Mutating a minibinder against a Leptospiraceae Aha1-like protein

The surface this binder covers has a largely nonpolar middle, with strands on one side, a helix on the other and polar loops around the rim. It belongs to the Activator of Hsp90 ATPase homologue 1/2-like C-terminal domain-containing protein from Leptospiraceae, and the sequence shown may be one domain of it.

Target: MNKQVLKVEKRISADPVRLFRAWLNVEDFSRWFLSGEMIGIDSVAMDPRPGGKFLINMTLDGKILPHEGEYITIDEPRKIVFTWRSHATENKDTLVTVTFSEVKASSTSNGLNEKPQTLVTLVHEELENDIQIKMHSQGWTNILEGLNYWMS

Starting minibinder, 72 residues: RRRKRSKKEEEDLEAFLDELEEEIPSAKEIAENLDDEGLDLLEELHEAADGMDEEEAVAVVAEFMAFFGGQN

The predicted pose of the binder on its target:
């Protein structure tokens, strides 16, 4: 079995602390994490501490799609590591690392870059095949676009 | 653009979508909006589903459709 690594990145105009906390506050998370006309969030429960568990129930046409995991590392404001399993991982644990790296704004610009920019990097490991990689590549890309929109 | 599906491939996919509509009513609408990469992946899922319990196969396809149909 050939396990593969996925990486998705996005620059977002918000400071790292704000972005970090959006991942761990259940109310905020429920608002920005994946939305659409046919797809939604039914419920989110999280215990955001090392060893704590989470459950995200997404929906499609009324069908509940559970996504579960356990937090391994919570290193504010730089890094969150958690396991991730769903039907899309054949109910096997995989590993997600989200990092928040502040990008230095140029001081030689005309002063329009006062708001910090953060590079959000998501690395997803232990996916088993190309199908899982492609599904999660699309999913995480959509999710980070939603985070960017929510912060604007 | 060079990728084209054969008539048999299109018929097989349509039959798969007909079956999926019983559990995922929006399946055809989502499939109509997929690009070539999304349709290729749906075909790969159809082939992989032969080895799965039917309920498990539907759940995996629902995950796919949520990820690819959740745009904007």
């Amino acid at each position: 079995m050939n396990k593969q690594v996925l990486k998705v990145e996005k620059r977002i105009s918000a400071d790292p602390v704000r972005l970090f906390r959006a991942w761990l506050n259940v109310e905020d998370f429920s608002r920005w994490f994946l939305s659409g006309e046919m797809i939604g969030i039914d419920s989110v429960a999280m215990d955001p501490r090392p060893g704590g568990k989470f459950l995200i129930n997404m929906t499609l046409d009324g069908k509940i799609l559970p996504h579960e995991g356990e937090y391994i590392t919570i290193d504010e404001p730089r890094k969150i590591v958690f396991t991730w399993r769903s039907h899309a991982t054949e109910n096997k644990d995989t590993l997600v690392t989200v990092t928040f790296s502040e990008v230095k704004a140029s001081s030689t610009s005309n002063g329009l870059n006062e708001k910090p920019q953060t590079l959000v990097t998501l690395v997803h490991e232990e996916l088993e095949n190309d199908i899982q990689i492609k599904m999660h590549s699309q999913g995480w890309t959509n999710i980070l676009e939603g985070l960017n929109y929510w912060m604007s | 653009r060079r990728r084209k599906r054969s008539k048999k491939e299109e018929e097989d996919l349509e039959a798969f979508l007909d079956e999926l509509e019983e559990e995922i009513p929006s399946a055809k609408e989502i499939a109509e909006n997929l690009d070539d990469e999304g349709l290729d992946l749906l075909e790969e899922l159809h082939e992989a589903a032969d080895g799965m319990d039917e309920e498990e196969a539907v759940a995996v396809v629902a995950e796919f459709m949520a990820f690819f149909g959740g745009q904007n």

All structures and effects on binding here come from a computer model's predictions, not from measurement.

The binder's fourth helix lies across the site, with Glu63 hydrogen bonding to target His67 and Phe64, Phe67 and Phe68 meeting the target helix. Its third helix rests against target Ile131, Lys134 and Met135, while the stretch from Glu23 to Ile30 reaches target Met38, Leu60, Asp61 and Lys63. Each trial mutates the parent sequence, meaning the best binder so far, and mutations carry forward only if the variant ranks better.

Trial 1. What does Asn72→Gln do at the binder's C-terminus?

Prediction: The ranking is about the same. Neither amide makes a lasting contact with the target, so the extra methylene appears to have nothing to act on.

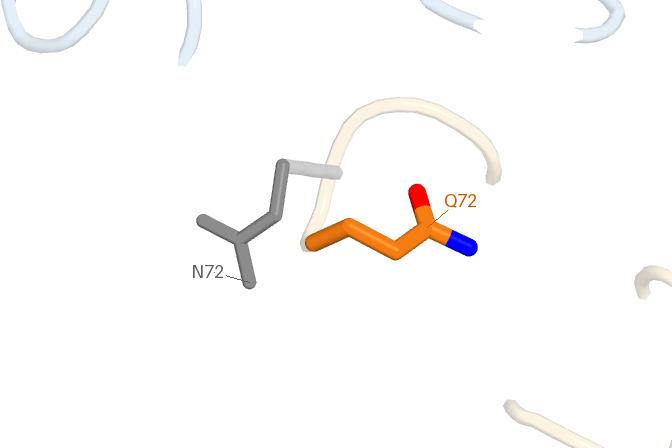
Asn72→Gln has no target residue near enough to draw; close-ups show the old side chain in gray, the new in orange and target residues in blue. Only one of the repeated predictions is pictured each time, with dashes for its possible hydrogen bonds; the text goes by what most predictions agree on, which may be fewer bonds.

Trial 2. How does Ala59→Asn, in the fourth helix, fare?

Prediction: Predicted binding is essentially unchanged. Asn59 stays against target His87 and adds a hydrogen bond to target Lys63, which binder Ala62 now also touches. Binder Ala66 loses target Ile39, so gains and losses may cancel.

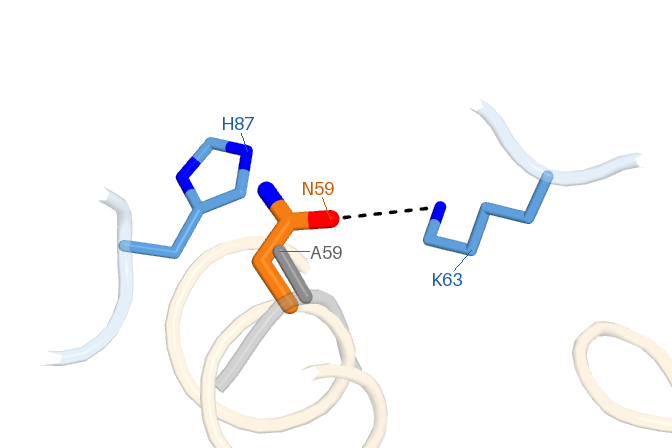
Ala59→Asn with target Lys63 and His87.

Trial 3. What follows from Asn33→Arg in the second helix?

Prediction: The variant ranks level with the parent sequence. Asn33 has no steady partner, whereas arginine reaches target Glu37 to form a salt bridge. Charge pairs at a rim compete with water, which may be why this one adds so little.

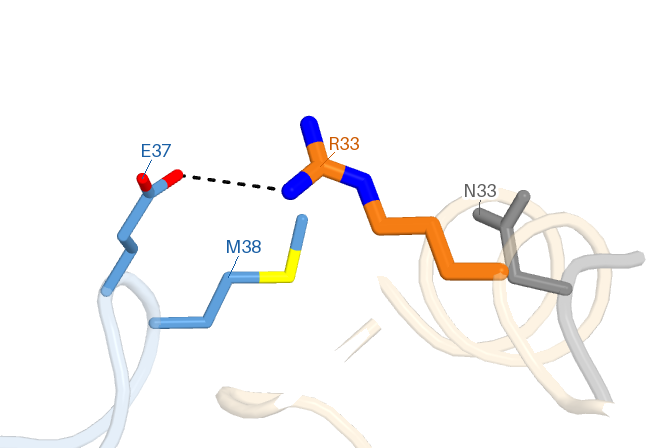
Asn33→Arg with target Glu37 and Met38.

Trial 4. Does Glu23→Met, in the first helix, make a difference?

Prediction: Predicted affinity stays about the same. The salt bridge to target Lys63 gives way to a glancing contact, suggesting that the interface depends little on this pair.

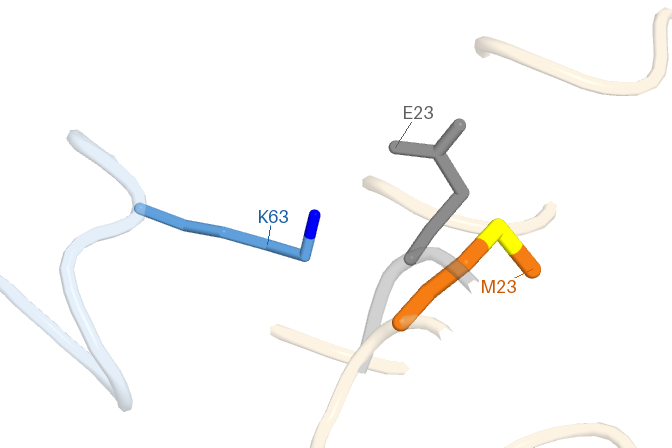
Glu23→Met beside target Lys63.

Trial 5. What happens with Gln71→Ser in the C-terminal tail?

Prediction: This is a comparable predicted binder. Gln71 only brushes target Gln138 and Asn142, and serine is just as loosely placed by target Ser35 and Asn142. A new hydrogen bond from binder Glu56 to target His87 brings no evident benefit.

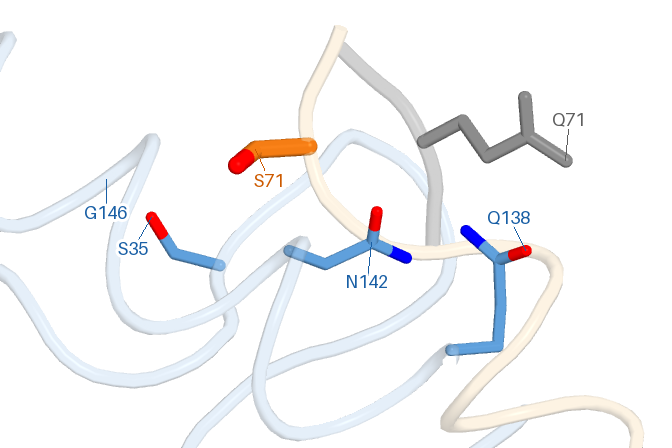
Gln71→Ser with target Ser35, Gln138, Asn142 and Gly146.

Trial 6. How does the fourth helix respond to Ala62→Gly + Glu63→Arg + Phe67→Ile?

Prediction: The variant ranks far worse. Gly62 gives up alanine's packing against target Leu65. Arg63 abandons target His67, His87 and Ala88, instead pairing with target Glu37 and lying against Met58 and Met135. Ile67 keeps the backbone hydrogen bond to target Asn142 but loses target Met58. The lost His67 hydrogen bond and glycine's tendency to loosen helices are plausible causes, though no mutation is isolated.

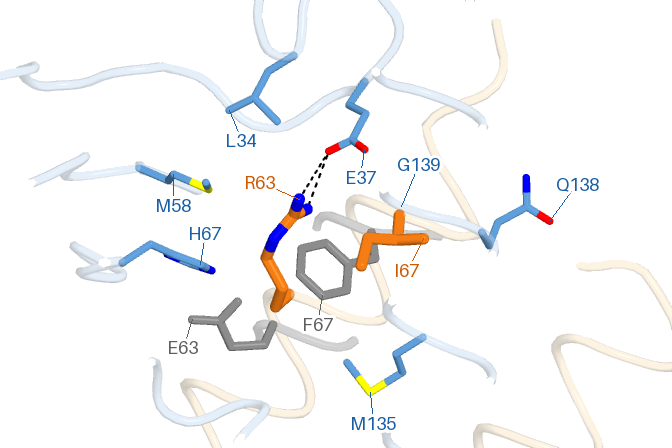
Glu63→Arg + Phe67→Ile among target residues including Glu37, Met58, His67 and Met135.

Trial 7. What comes of Glu29→Tyr + Glu44→Gln + Glu63→Gln, in the second, third and fourth helices?

Prediction: Predicted binding hardly moves. Tyr29 rests on target Met38 as glutamate does, and Gln44 keeps target Ile131 while losing the salt bridge to target Lys134. Gln63 shifts its packing to target Leu65 and Met135 but still hydrogen bonds to target His67. That bond may matter more than a negative charge here.

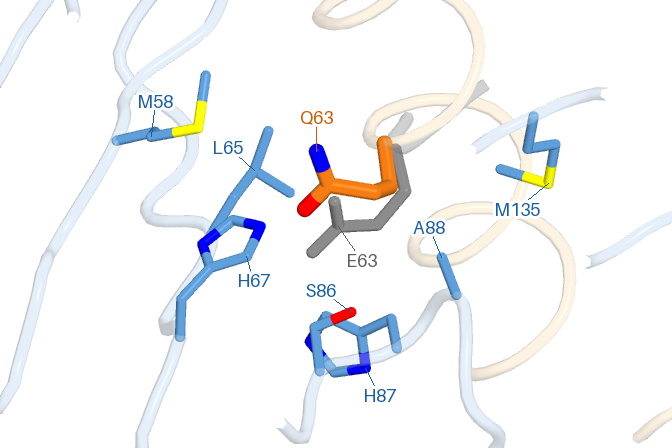
Glu63→Gln with nearby target residues, including Leu65, His67, His87 and Met135.

Trial 8. Where does Phe64→Trp, in the fourth helix, rank?

Prediction: It ranks worse than the parent sequence. Tryptophan stays on target Met135 and adds a hydrogen bond to target Gln138, while binder Ile30 and Glu63 gain contacts with target Leu60 and Ser86, respectively. These gains do not explain the decline; perhaps the larger ring is awkward to accommodate.

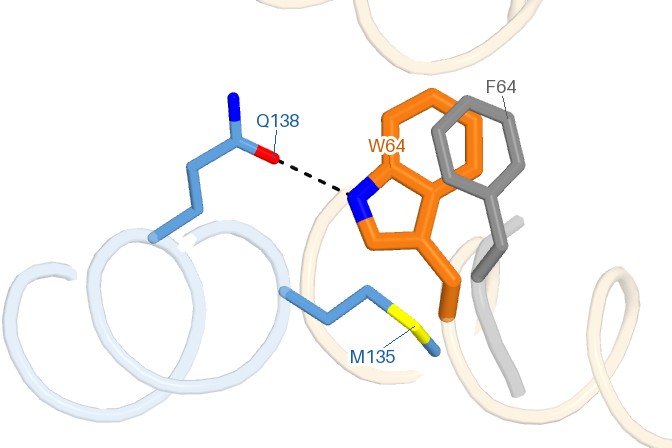
Phe64→Trp with target Met135 and Gln138.

Trial 9. What is the effect of Val60→Ile + Ala66→Ile + Asn72→Gln, in the fourth helix and tail?

Prediction: Predicted affinity is higher, and all three mutations enter the parent sequence. Where Ala66 meets only target Ile39, isoleucine reaches into a hydrophobic patch formed by target Leu34, Ile39, Met58, Leu60 and Leu65. Ile60 firms up valine's faint contacts with target His87 and Met135. Gln72 remains free and made no difference alone, so added nonpolar burial is the likely cause, although the shares of Ile60 and Ile66 cannot be separated.

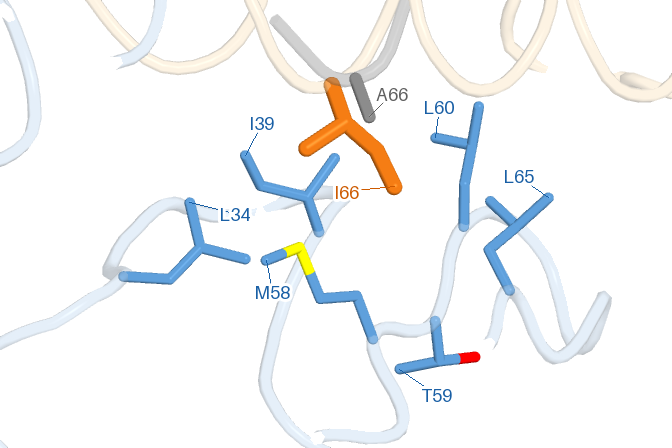
Ala66→Ile with target Leu34, Ile39, Met58, Thr59, Leu60 and Leu65.

Trial 10. How does Ile66→Trp + Phe68→Leu + Gly70→Met, in the same region, compare with the new parent sequence?

Prediction: It is a far poorer predicted binder. Trp66 hydrogen bonds to the backbone of target Gly40 and Thr59 but loses target Leu34 and Leu60. Leu68 trades target Gln138 for Met135, and Met70 reaches target Ile39, Asn142 and Ile143, where glycine made scant contact. Binder Leu41 and Leu45 come off target Ile131, and binder Ala62 off target Leu65. Such scattered losses suggest that the added bulk displaces the binder, without singling out one mutation.

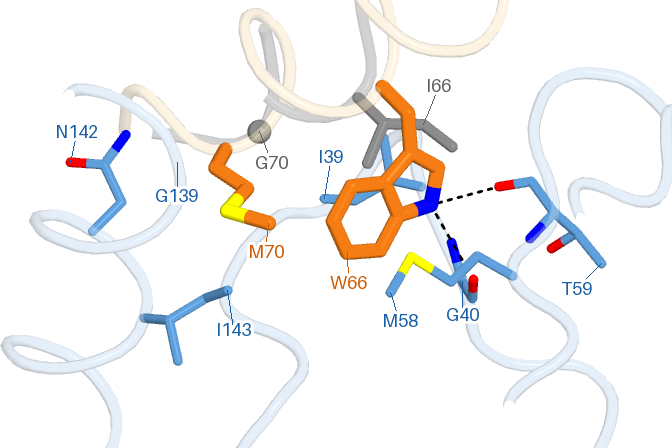
Ile66→Trp + Gly70→Met among target residues including Ile39, Gly40, Thr59, Asn142 and Ile143.

Trial 11. What does Glu29→Thr + Glu44→Asp + Phe68→Trp do across three helices?

Prediction: Predicted affinity is much as before. Thr29 stays on target Met38, and Asp44 touches target Ile131 without bridging to Lys134. Trp68 keeps target Gln138 and extends to target Lys134, so this position seems to have room for a larger ring.

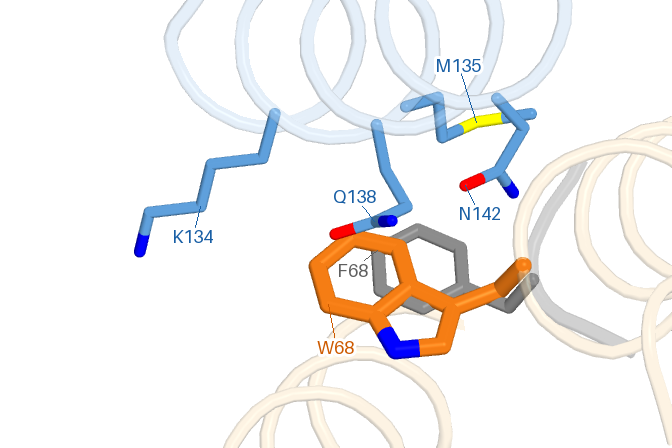
Phe68→Trp with target Lys134, Met135, Gln138 and Asn142.

Trial 12. How does Glu29→Arg + Glu44→Ile + Ala48→Leu fare in the second and third helices?

Prediction: It ranks alongside the parent sequence. Arg29 still lies on target Met38, Ile44 exchanges the salt bridge to target Lys134 for packing against Ile131, and Leu48, like alanine, only grazes that isoleucine. Binder Leu41 and Leu45 lose some contact with the target helix while binder Glu23 and Val58 gain packing against target Lys63, so contact seems merely redistributed.

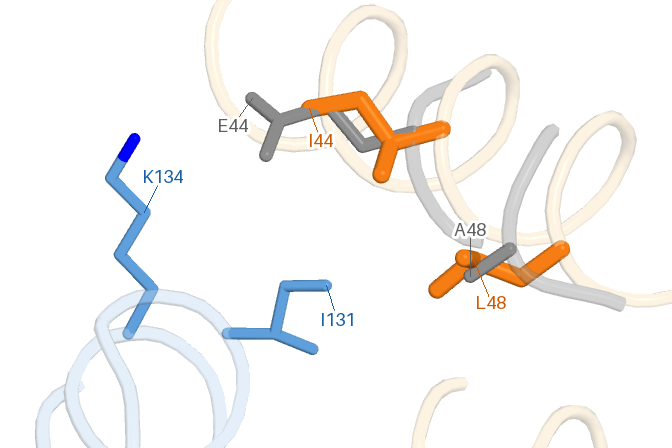
Glu44→Ile + Ala48→Leu with target Ile131 and Lys134.

Trial 13. What follows from Ala48→Lys + Glu63→Asp + Ile66→Ala, in the third and fourth helices?

Prediction: Predicted binding is reduced. Lys48 gains target Ile131 and a salt bridge to target Glu90, though binder Glu56 now sits near that like-charged glutamate. Asp63 keeps the hydrogen bond to target His67 and adds others to target Ser86 and the Ala88 backbone. Ala66, however, scarcely reaches the patch that isoleucine fills. Lost hydrophobic packing probably outweighs the polar gains, but the mutations are tested only together.

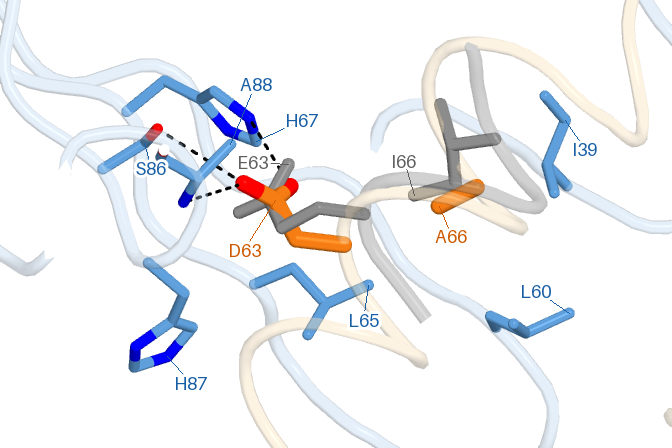
Glu63→Asp + Ile66→Ala among target residues including Ile39, Leu60, Leu65, His67 and Ser86.

Trial 14. What happens with Ala59→Gln + Phe67→Ser + Phe68→Tyr, all in the fourth helix?

Prediction: Predicted binding is about unchanged. Ser67 gives up the ring's packing against target Ala88, Met135, His136 and Gly139, but hydrogen bonds to the Met135 backbone and keeps its own backbone bond to target Asn142. Gln59 and Tyr68 retain their packing and add hydrogen bonds to target His87 and the target Lys134 backbone, respectively. Either the new bonds compensate, or the ring matters less than its contacts suggest.

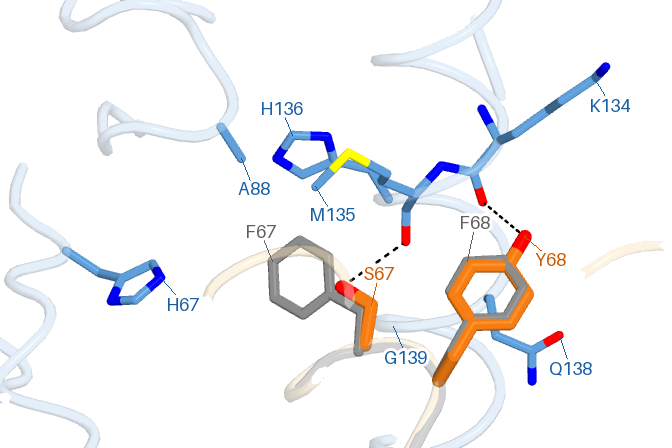
Phe67→Ser + Phe68→Tyr among target residues including Lys134, Met135, His136 and Gln138.

Trial 15. Does Leu41→Phe, in the third helix, make a difference?

Prediction: Predicted affinity is lower. Phenylalanine meets target Ile131, Lys134 and Met135, just as leucine does, but neighboring binder Leu45 loses Ile131. The rigid ring may hold the two helices apart while gaining no new partner.

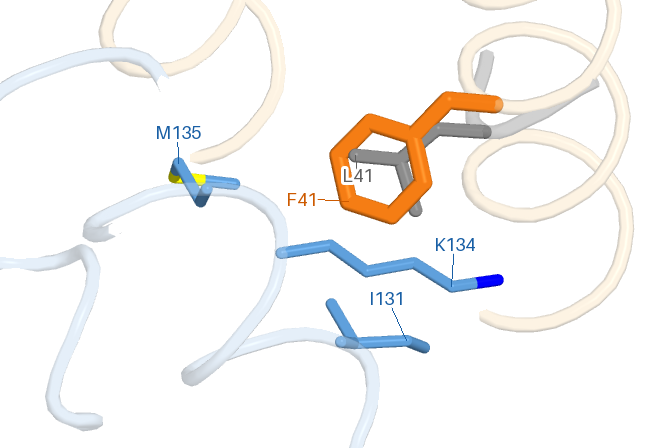
Leu41→Phe with target Ile131, Lys134 and Met135.

Trial 16. Where does Glu23→Tyr, in the first helix, rank?

Prediction: It ranks about even with the parent sequence. Like methionine earlier, tyrosine forfeits the salt bridge and only skims target Lys63, further evidence that the pair is dispensable.

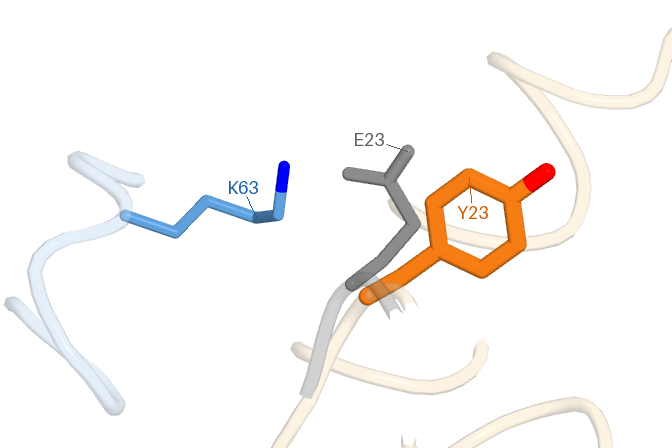
Glu23→Tyr beside target Lys63.

Trial 17. What comes of Glu29→Ile in the second helix?

Prediction: The result is a similar predicted binder. Isoleucine leans on target Met38, as glutamate, tyrosine, threonine and arginine all do. This contact appears indifferent to side-chain chemistry.

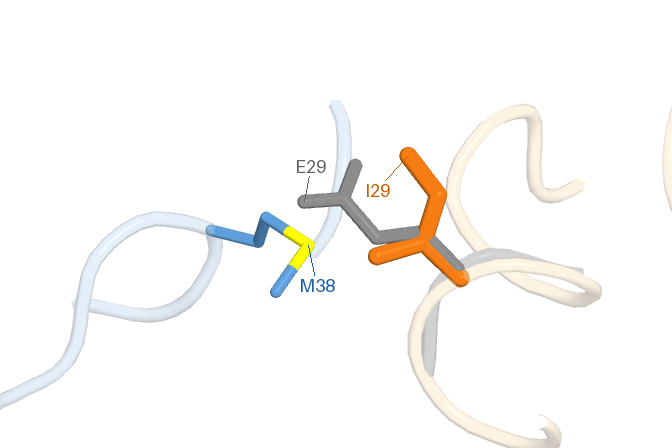
Glu29→Ile beside target Met38.

Trial 18. What is the effect of Phe67→Tyr in the fourth helix?

Prediction: Predicted affinity holds about steady. The ring keeps the same contacts, and the new hydroxyl hydrogen bonds to target His136. That bond may only repay the cost of taking the hydroxyl out of water.

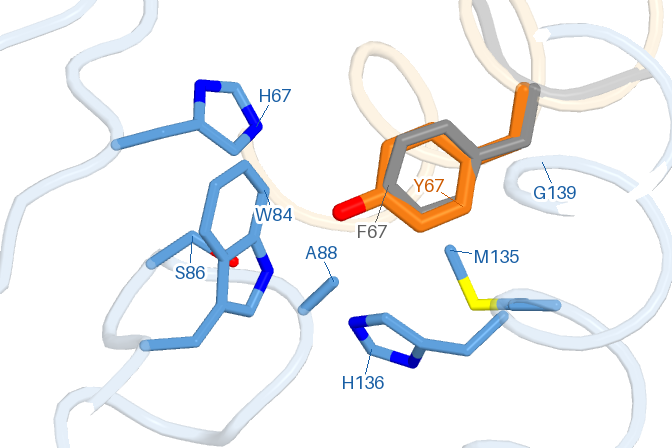
Phe67→Tyr among target residues including Ala88, Met135, His136 and Gly139.

Trial 19. How does Gln71→Asn, in the tail, fare?

Prediction: Predicted binding is improved, and the mutation is kept. Glutamine only brushes target Ser35 and Asn142. Asn71 hydrogen bonds to the backbone of target Phe33, Ser35 and Asn142, nestles against target Leu34 and Asn142, and pairs its own backbone with that of Ser35. Elsewhere, binder Leu45 gains target Met135 and binder Glu29 leaves target Met38. The shorter amide seems to place its donor and acceptor at a distance that neither glutamine nor serine matches, although serine was tried in an earlier parent sequence.

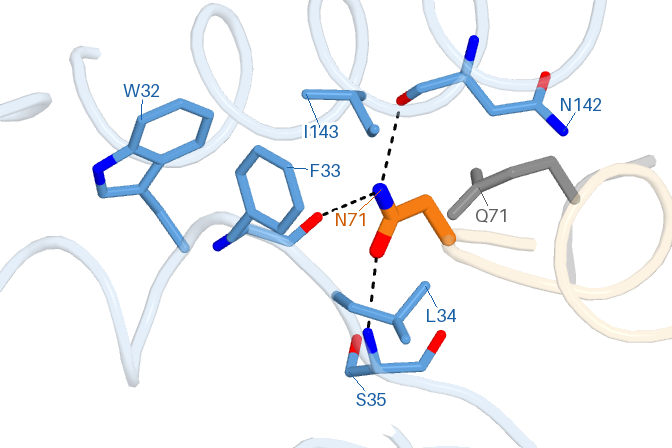
Gln71→Asn, with the old binder laid onto the new pose, among target residues including Phe33, Leu34, Ser35 and Asn142.

The best design overall carries Val60→Ile + Ala66→Ile + Gln71→Asn + Asn72→Gln. It ranks better than the starting binder, and its interface is predicted with confidence.

Final minibinder: RRRKRSKKEEEDLEAFLDELEEEIPSAKEIAENLDDEGLDLLEELHEAADGMDEEEAVAIVAEFMIFFGGNQ

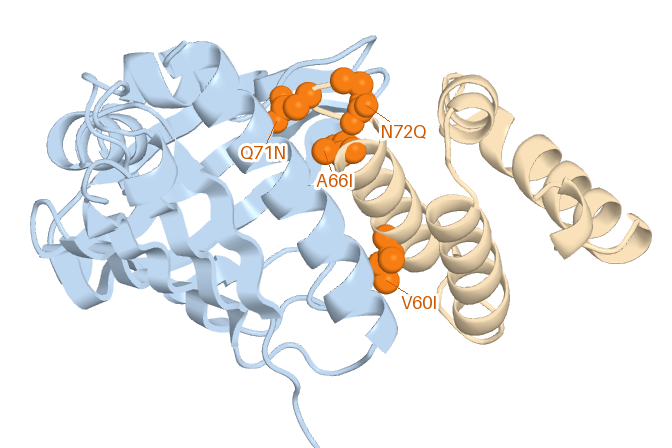
The whole final complex, with the target in pale blue, the binder in pale orange and side chains that differ from the start as orange spheres.

Against this target, the predictions favor an interface carried by the binder's fourth helix, with medium-sized aliphatic side chains. Ile66 fills the patch around target Ile39, Met58 and Leu65, and Ile60, introduced with it, lies against target His87. Binder position 63 appears to need a hydrogen-bond partner for target His67, with glutamate or glutamine serving. In the tail, asparagine at 71 is favored, probably because it engages the target backbone. Against the target helix, the binder does better with leucine than phenylalanine at 41, and with phenylalanine than tryptophan at 64.

Other binder positions are more forgiving. Position 67 accepts phenylalanine, tyrosine or, alongside other mutations, serine, and 68 accepts each aromatic side chain tried. Changes at 23, 29, 33, 44 and 59 have little predicted effect. The predictions argue against extra bulk at 41 and 64, against combinations that shrink Ile66 to alanine or enlarge it to tryptophan, and against the combination containing Gly62 and Arg63. An added hydrogen bond or salt bridge is seldom enough by itself; the favored side chains are those whose size and shape fit the site.